Designing a nanobody against a Nostoc CVNH domain

How can a binder cover exposed aromatic rings while also accommodating the charges around them? That is the problem posed by this site on a CVNH domain-containing protein from Nostoc. The surface, made mostly of strands, carries a cluster of phenylalanines alongside both basic and acidic side chains.

Target sequence: MFRNLKNTFKIISVLSPVLLATFFIKPDVALAGRFSETCSFIFGFPADGRYQMRADCVDKAGNRKKTSIDISDYIANYNGNLAWASLGKFHESCEGIEVDDNKLKAKCKDVTGALKDTSINLDEKISNQDGVLAADF

Starting nanobody (VHH) sequence: QVQLQESGGGLVQAGGSLRLSCAASGSISRIKINGWYRQAPGKEREFVAAINRGGDTNYADSVKGRFTISRDNAKNTVYLQMNSLKPEDTAVYYCAVFLRGADARWYWGQGTQVTVSS

The predicted pose of the binder on its target:
């Protein structure tokens, strides 16, 4: 419920005197992200002009499944900073890339070509969907 | 820095077996992951197998059930046992390690040729 501050859309009129003072537009987004809570042996590597993450993730039956996701499809380098983006291709302008548990770490080029240390929390948008890694876009 | 030396490649008939070895020296205490990759002519290098410090393994779907990665920590050597080989397994096989630390990255060996004839 209180994962990743989603507090931008709260002020709307409501039905009762108490409800008119509060607005509750989303009951729960608990299913987004948080893959690292149920996955192990999490690592990344360059492959086929992409950057892939692999992990062993627990499915709903309790079995461990090997799964992968091309995180370069979902993360870009914006002026030396990693950020979520469609068709991001961050690996093309970053080096020293490491997946360390729930974090992607890298040294990424800014607009001048200088390398900046940067990281992004993969648990923000990567989830374990019944043993399969997926991005929440 | 780390030095990697692959061995054990060669020519084998389909259905056969080979065991690849990768001896590591240098900054071996920093190795977080040992792996094997392969590259067929005209193709990008692809993941084959990996093993972490705890002994957990991961395999590409194309080799699962046929290949086994293992490590002998006393010899600082990683092995790839390749059984039920197919012509599609023909490639240069690279030993690889991921070193942790300030300049974390993958380091690659020179490669060893595996050729599977039909």
């Amino acid at each position: 419920m209180f994962r990743n501050l989603k507090n931008t859309f709260k002020i709307i009129s409501v039905l009762s005197p108490v409800l008119l003072a509060t607005f509750f537009i989303k009951p729960d987004v608990a299913l987004a992200g948080r893959f690292s809570e149920t996955c192990s042996f999490i690592f990344g590597f360059p492959a086929d002009g992409r950057y892939q993450m692999r992990a062993d993730c627990v499915d709903k039956a309790g079995n461990r499944k090997k799964t992968s996701i091309d995180i370069s499809d979902y993360i870009a380098n914006y002026n030396g900073n990693l950020a979520w983006a469609s068709l991001g291709k961050f690996h093309e302008s970053c080096e020293g890339i490491e997946v360390d548990d729930n974090k992607l770490k890298a040294k990424c080029k800014d607009v001048t070509g200088a390398l900046k240390d940067t990281s992004i929390n993969l648990d923000e948008k990567i989830s374990n969907q019944d043993g399969v890694l997926a991005a929440d876009f | 820095q780390v030095q990697l030396q692959e061995s054990g490649g060669g020519l084998v008939q389909a259905g056969g077996s080979l065991r690849l070895s990768c001896a590591a020296s240098g900054s071996i205490s920093r190795i977080k992951i040992n792996g094997w990759y392969r590259q067929a002519p005209g193709k990008e290098r692809e993941f084959v197998a990996a093993i972490n410090r705890g002994g957990d393994t991961n395999y590409a779907d194309s080799v699962k059930g046929r290949f086994t990665i293992s490590r002998d920590n006393a010899k600082n050597t990683v092995y790839l046992q390749m059984n039920s080989l197919k012509p599609e397994d023909t490639a240069v096989y690279y030993c690889a390690v991921f070193l942790r630390g300030a300049d974390a990255r993958w380091y690659w060996g020179q490669g060893t040729q595996v050729t599977v004839s039909s």

All structures and outcomes here come from computation, not from experiment. Residues are numbered sequentially along each chain, without an antibody numbering scheme. Edits are always made in the binder, and each variant is compared with the baseline, the best design so far.

1. Problem: Phe98, in the binder's CDR3 loop, rests against target Glu98. What happens with leucine in place of Phe98? Solution: Predicted binding is weaker. Leucine only grazes target Gly44, and target Phe43 trades its contact with binder Ala50 for one with binder Trp106. The smaller side chain probably cannot supply the ring's broad packing surface, so Phe98 stays.

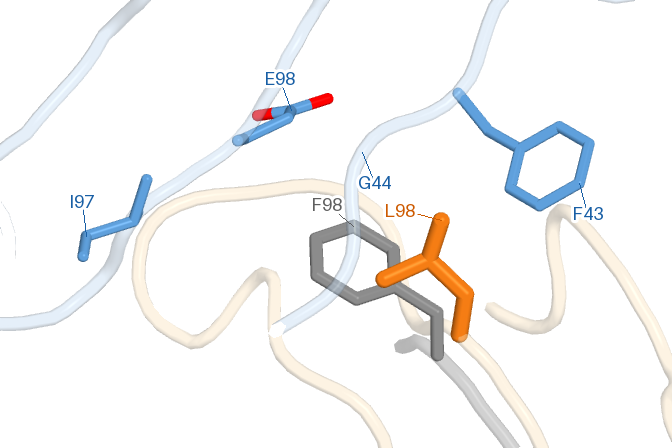
Leucine (orange) in place of Phe98 (gray), with target Phe43, Gly44, Ile97 and Glu98 in blue. Dashes in these pictures mark polar contacts in a single prediction; the discussion ignores those that don't recur across predictions.

2. Problem: Asn52, in CDR2, lies against target Phe41. How does valine in place of Asn52 fare beside that ring? Solution: The variant is predicted to bind far more weakly and is dropped. It has no reliable modelled placement, so contacts cannot explain the loss, though asparagine's shape or polarity may matter to the loop.

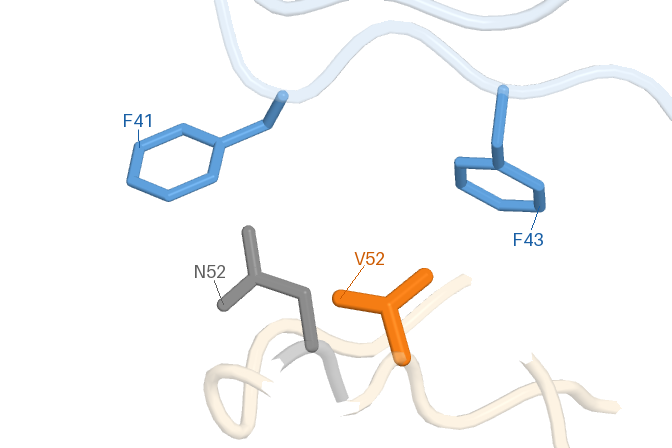
Valine in place of Asn52, with target Phe41 and Phe43.

3. Problem: In CDR2, Ala50 touches target Phe43, Thr57 makes a backbone hydrogen bond to target Lys66, and Asn58 meets target Phe41, Phe43 and Arg54, hydrogen bonding to the last. In CDR3, Ala104 brushes target Gly96, Ile97 and Glu98. What follows from tryptophan in place of Ala50, valine in place of Thr57, histidine in place of Asn58 and leucine in place of Ala104? Solution: The set is expected to reduce affinity sharply, and none of it is kept. No dependable pose emerges. Added bulk may crowd the interface, but this variant cannot single out an edit.

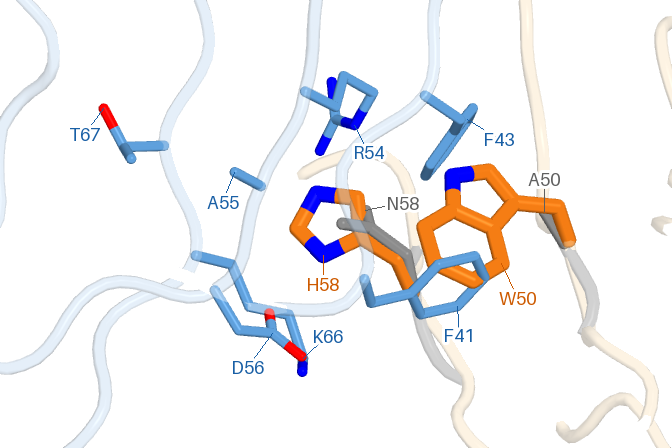
Histidine in place of Asn58 and tryptophan in place of Ala50, laid onto the baseline pose near target Phe41, Phe43 and Arg54.

4. Problem: Ala102, in CDR3, only just reaches target Lys107. What does proline in place of Ala102 do? Solution: The edit is predicted to be neutral, and the baseline stands. Proline makes the same glancing contact, suggesting that this peripheral position tolerates a stiffer backbone without profiting from it.

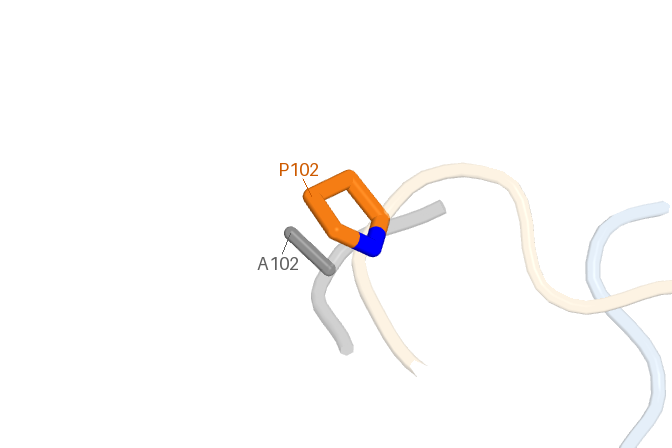
Proline in place of Ala102, with no target residue near enough to draw.

5. Problem: Binder Asn52, beside target Phe41, branches at the same carbon as leucine. What comes of leucine in place of Asn52? Solution: Predicted binding is much weaker, so asparagine remains. The binder finds no convincing position on the target. A similar outline is apparently insufficient, which hints at a role for the amide.

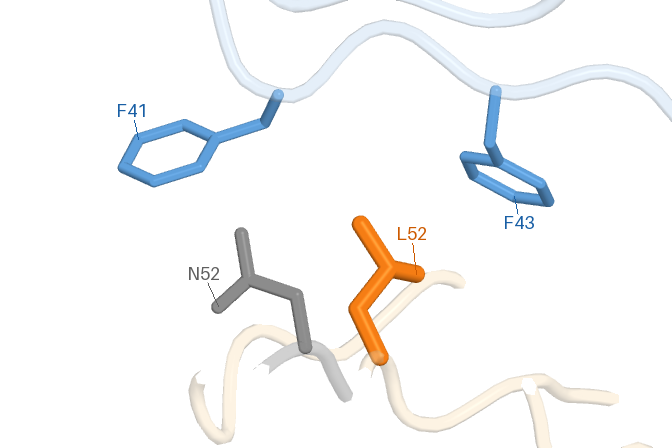
Leucine in place of Asn52, with target Phe41 and Phe43.

6. Problem: The methyl group of binder Ala50 sits against target Phe43. What is the effect of tryptophan in place of Ala50 alone? Solution: This edit is predicted to destabilize the complex greatly and is discarded. The pose is uncertain, plausibly because an indole cannot fit where a methyl did. It could by itself account for the result of variant 3, although that does not clear the other edits.

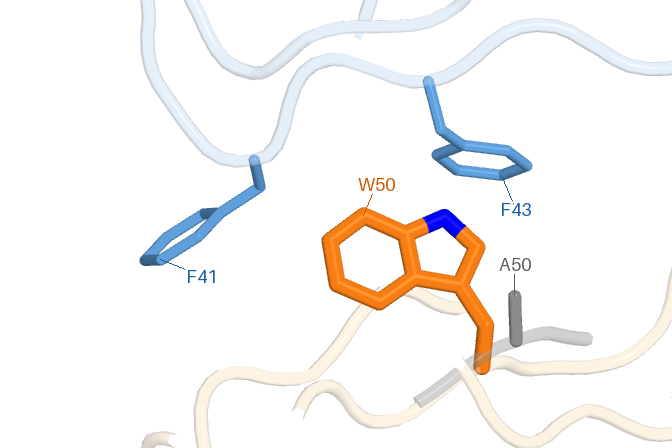
Tryptophan in place of Ala50, with target Phe41 and Phe43.

7. Problem: Binder Phe98 leans on a charged residue, target Glu98. How does polar asparagine in place of Phe98 compare? Solution: It is predicted to be strongly deleterious, with no trustworthy pose, and Phe98 is retained. Taken with the leucine result, this suggests that the position needs a large, flat side chain.

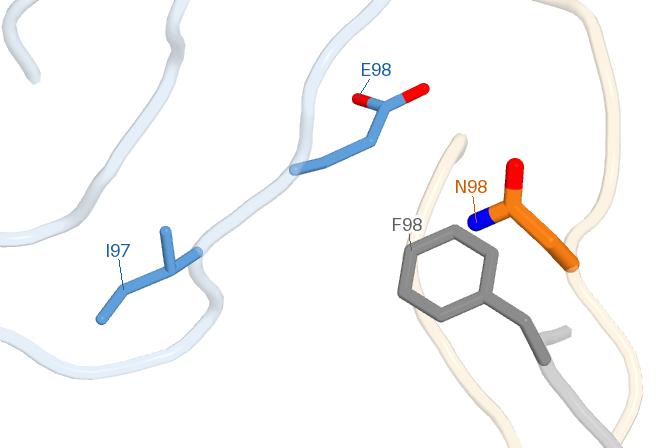
Asparagine in place of Phe98, with target Ile97 and Glu98.

8. Problem: Trp106, in CDR3, hydrogen bonds to the backbone of target Gly44 and presses against target Phe45. What happens with asparagine in place of Trp106? Solution: Affinity is expected to fall steeply, so tryptophan stays. No clear binding arrangement is found. Asparagine can also donate a hydrogen bond, but it probably lacks the indole's reach and nonpolar surface.

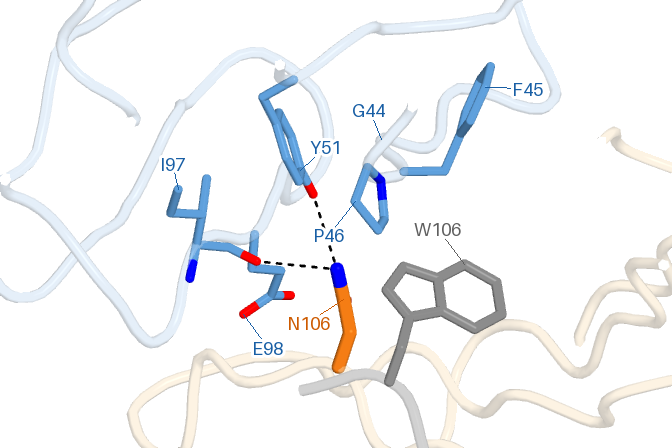
Asparagine in place of Trp106, with target Gly44, Phe45, Pro46 and Glu98.

9. Problem: Binder Asn58 contacts target Phe41, Phe43 and Arg54, binder Tyr59 makes a backbone hydrogen bond to that arginine, and binder Trp106 engages target Gly44 and Phe45. What results from tyrosine in place of Asn58, phenylalanine in place of Tyr59 and tyrosine in place of Trp106? Solution: The variant is predicted to bind much more weakly and is set aside. It cannot be placed reliably. Losing the indole is a plausible cause, given variant 8, but these edits are not separated.

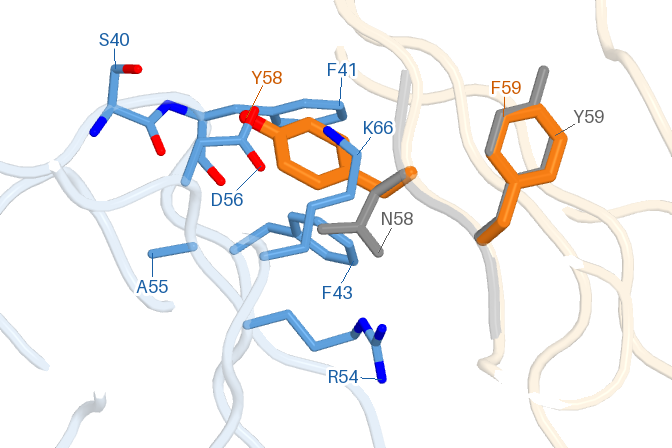
Tyrosine in place of Asn58 and phenylalanine in place of Tyr59, laid onto the baseline pose near target Phe41, Phe43, Arg54 and Lys66.

10. Problem: Binder Asn52 still adjoins target Phe41. How does flexible, unbranched methionine in place of Asn52 fare? Solution: The edit is predicted to be highly deleterious and is rejected, again leaving the pose unresolved. Valine, leucine and methionine differ in shape but all remove the amide, so a polar group may be needed here, perhaps to organize CDR2.

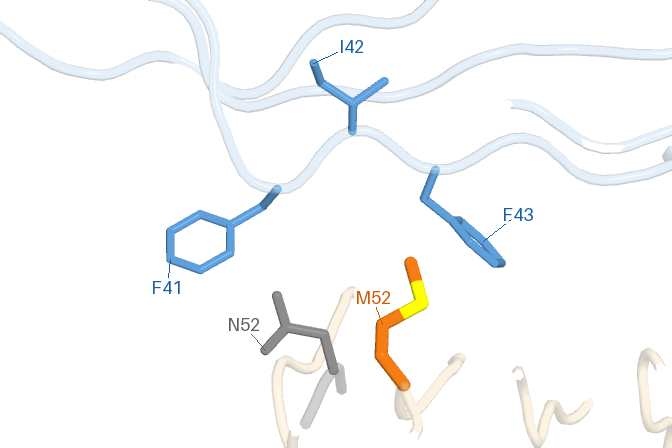
Methionine in place of Asn52, with target Phe41, Ile42 and Phe43.

11. Problem: In CDR2, Asp56 touches target Phe41, and Asn58 hydrogen bonds to target Arg54 beside the phenylalanines. In CDR3, Asp103 has no steady partner and Ala104 skims target Gly96 through Glu98. What follows from glutamate in place of Asp56, tyrosine in place of Asn58, serine in place of Asp103 and serine in place of Ala104? Solution: Predicted binding is stronger, and this variant becomes the baseline. Binder Glu56 keeps the Phe41 contact and forms a salt bridge with target Arg64, despite nearing the like charge of target Asp56. Binder Tyr58 gives up the hydrogen bond but spreads across target Phe41, Phe43, Phe45, Arg54 and Lys66. Binder Ser104 hydrogen bonds to target Asp100, while Ser103 remains unpartnered. The pose shifts, moving binder Phe98 from target Glu98 to Asp100 and taking binder Tyr37 off target Phe45. Longer reach and broader packing probably help, though no single edit can be credited.

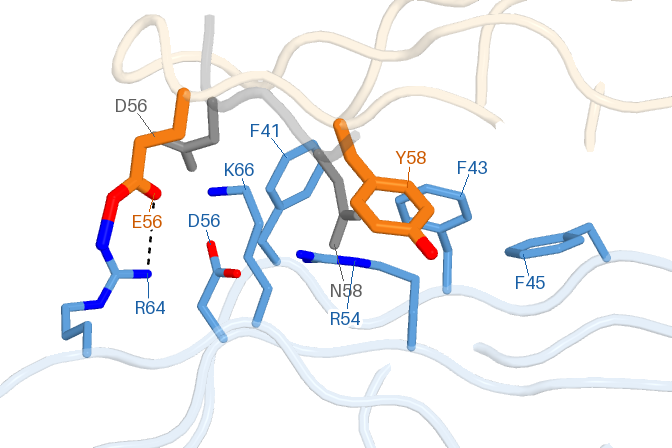
Tyrosine in place of Asn58 and glutamate in place of Asp56, with target Phe41, Phe43, Phe45, Arg54, Asp56, Arg64 and Lys66.

12. Problem: Binder Ser103 makes no lasting contact with the target. What does aspartate in place of Ser103, a return to the starting residue, do? Solution: The edit is expected to enhance affinity and is carried forward. Aspartate has no steady partner either, so direct contacts do not explain the gain. An effect on loop shape or longer-range electrostatics is possible.

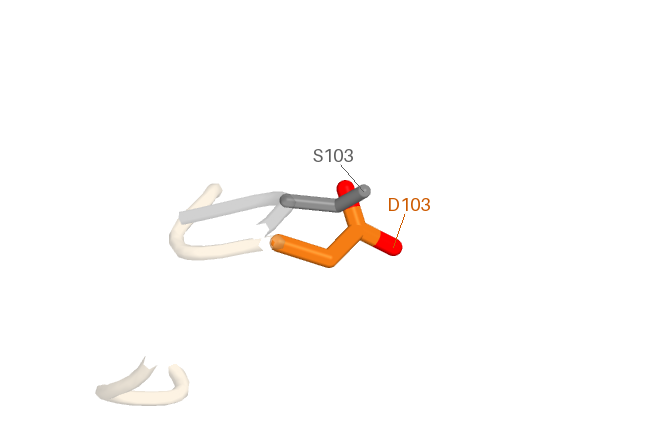
Aspartate in place of Ser103, with no target residue near enough to draw.

13. Problem: Binder Glu56 pairs with target Arg64, binder Ser104 now hydrogen bonds to target Asp100 and Lys105, and binder Arg105 lies along target Glu98. What comes of arginine in place of Glu56, tyrosine in place of Ser104 and leucine in place of Arg105? Solution: Together they are predicted to destabilize the complex severely, and the baseline holds. With no credible pose, the cause stays open. Repulsion from target Arg64, crowding by tyrosine and loss of a positive charge near target Glu98 are all candidates.

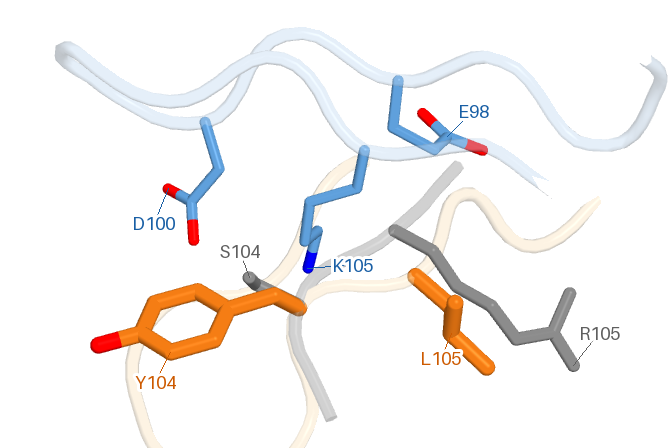
Tyrosine in place of Ser104 and leucine in place of Arg105, laid onto the baseline pose near target Glu98, Asp100 and Lys105.

14. Problem: Binder Ser104 hydrogen bonds to target Asp100 and Lys105, with a backbone hydrogen bond to the lysine as well. What happens with alanine in place of Ser104? Solution: Predicted binding is far weaker, and the edit is not adopted. Alanine loses these bonds and merely brushes target Gly96 and Glu98. In this baseline, the hydroxyl seems to help hold CDR3 against the target.

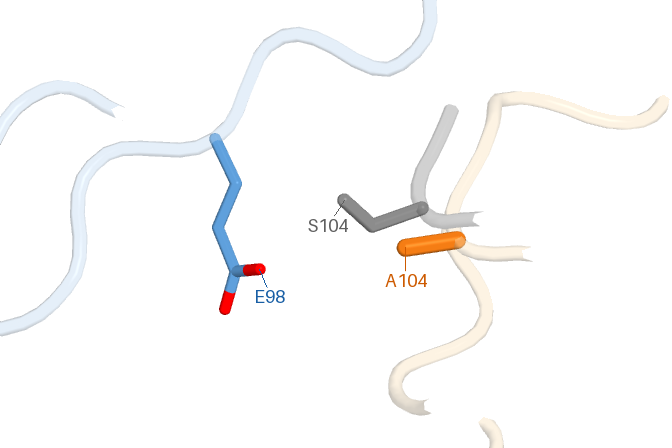
Alanine in place of Ser104 near target Glu98, with the earlier binder laid onto the new pose.

15. Problem: Ile33, in CDR1, contacts target Phe41 and Phe43. Binder Tyr59 now has no steady partner, and binder Ser104 bonds to target Asp100 and Lys105. What results from phenylalanine in place of Ile33, threonine in place of Tyr59 and alanine in place of Ser104? Solution: This variant is predicted to bind more tightly, and all three edits enter the baseline. Binder Phe33 reaches target Ile42 as well as both rings, while binder Thr59 stays unpartnered. Binder Ala104 this time sits against target Asp100 and keeps the backbone hydrogen bond to target Lys105. Since alanine alone is predicted to be costly, one or both companion edits must compensate. Fuller packing by Phe33 is a plausible reason, but it is not tested separately.

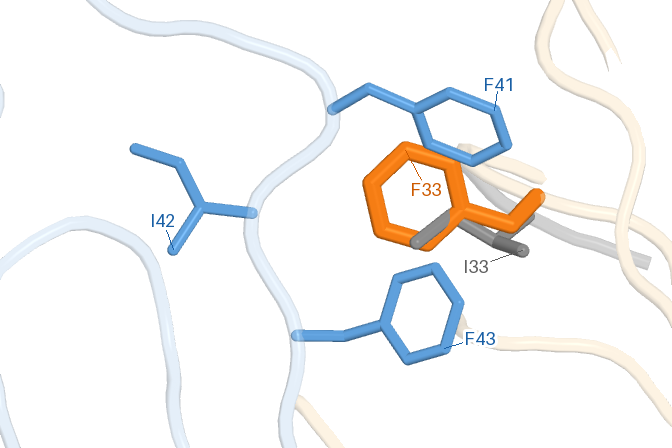
Phenylalanine in place of Ile33, with target Phe41, Ile42 and Phe43.

16. Problem: Binder Tyr58 lies across target Phe41, Phe45, Arg54 and Lys66. How does aspartate in place of Tyr58 fare among these rings and positive charges? Solution: It is expected to reduce affinity, so tyrosine stays. Aspartate forms a salt bridge with target Arg54 but loses target Phe45. The pose shifts, pairing binder Lys32 with target Glu98 and pulling binder Phe98 off target Asp100. The new charge pairs apparently do not repay the lost packing.

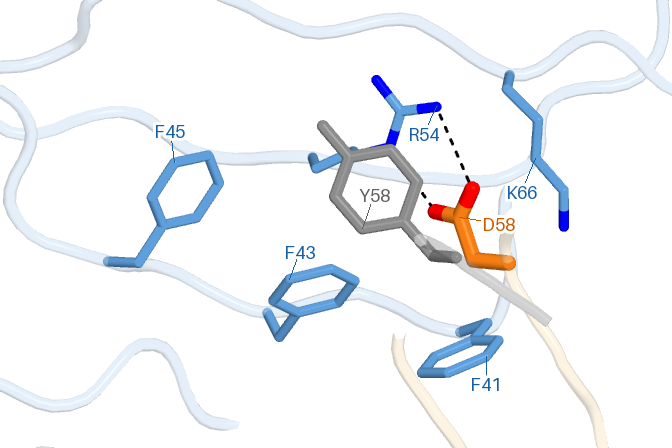
Aspartate in place of Tyr58, with target Phe41, Phe43, Phe45, Arg54 and Lys66.

17. Problem: Binder Tyr58 presents a ring and a hydroxyl to those same aromatic and basic target residues. What is the effect of serine in place of Tyr58? Solution: Much weaker binding is predicted, and the baseline is unchanged. Serine retains only the contact with target Phe41, and in the shifted pose binder Phe98 and Ala104 both leave target Asp100. The ring's breadth probably matters for seating the whole binder.

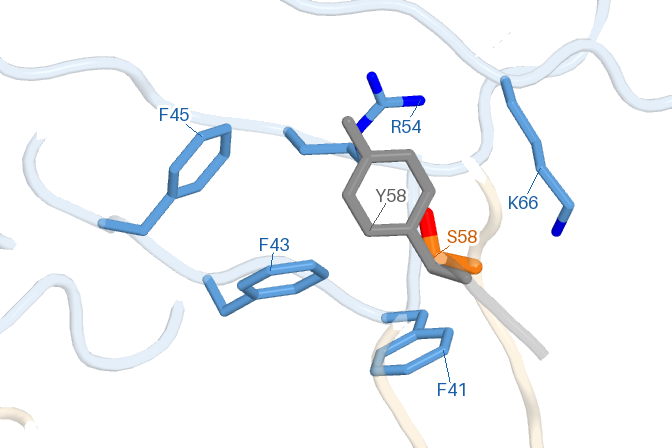
Serine in place of Tyr58, with target Phe41, Phe43, Phe45, Arg54 and Lys66.

18. Problem: Binder Phe33 covers target Phe41 through Phe43, binder Gly54 has no steady partner, binder Glu56 pairs with target Arg64, and binder Tyr58 spans the aromatic and basic patch. What follows from tyrosine in place of Phe33, aspartate in place of Gly54, aspartate in place of Glu56 and asparagine in place of Tyr58? Solution: The combination is predicted to be strongly deleterious and is not kept. Binder Tyr33 hydrogen bonds to the backbone of target Ile42, binder Asn58 bonds to target Arg54, and binder Asp54 finds no partner. The salt bridge to target Arg64 disappears, and the pose shifts, separating binder Phe98 and Ala104 from target Asp100. These losses probably outweigh the new hydrogen bonds, though each edit's share is unknown.

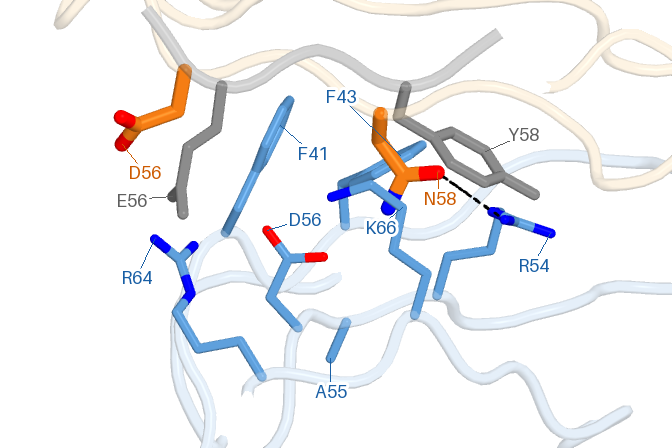
Asparagine in place of Tyr58 and aspartate in place of Glu56, with target Phe41, Phe43, Arg54, Arg64 and Lys66.

The best design overall is variant 15, which has a confidently modelled interface and is predicted to bind far more tightly than the starting nanobody. It carries phenylalanine in place of Ile33, glutamate in place of Asp56, tyrosine in place of Asn58 and threonine in place of Tyr59. Binder Asp103 and Ala104 are back as they began.

Final sequence: QVQLQESGGGLVQAGGSLRLSCAASGSISRIKFNGWYRQAPGKEREFVAAINRGGETYTADSVKGRFTISRDNAKNTVYLQMNSLKPEDTAVYYCAVFLRGADARWYWGQGTQVTVSS

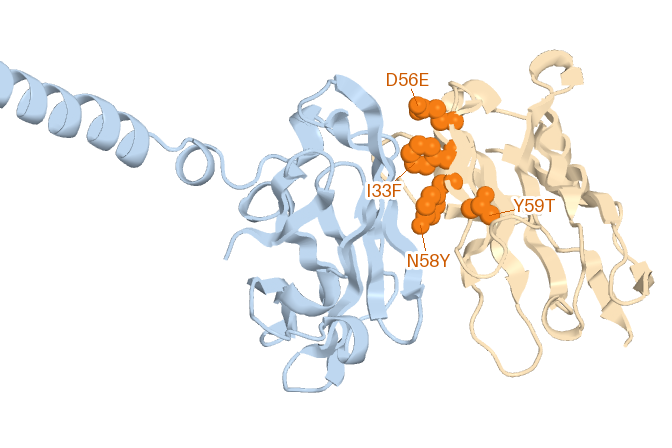
The final complex, with the target in pale blue, the binder in pale orange and the side chains that differ from the start as orange spheres.

The predictions favor a binder that covers the target's Phe41, Phe43 and Phe45 with aromatic side chains, here Phe33, framework Phe47 and Tyr58. The case is clearest for Tyr58, which also lies against target Arg54 and Lys66. Among these rings, the binder does best with small Ala50 and polar Asn52. In CDR3, the predictions favor keeping the large rings of Phe98 and Trp106, which end up against target Asp100 and Phe43 respectively, along with Asp103, despite its lack of a steady contact. Binder position 104 appears to suit a small residue, with the choice of serine or alanine depending on the rest of the design. Complementary charges complete the modelled interface, pairing binder Glu56 with target Arg64 and binder Lys32 with target Asp100.

The predictions argue against great bulk at binder position 50, nonpolar replacements at 52, and smaller side chains at 58, 98 or 106. On this site, a new salt bridge or hydrogen bond is not expected to make up for the loss of a well-placed ring.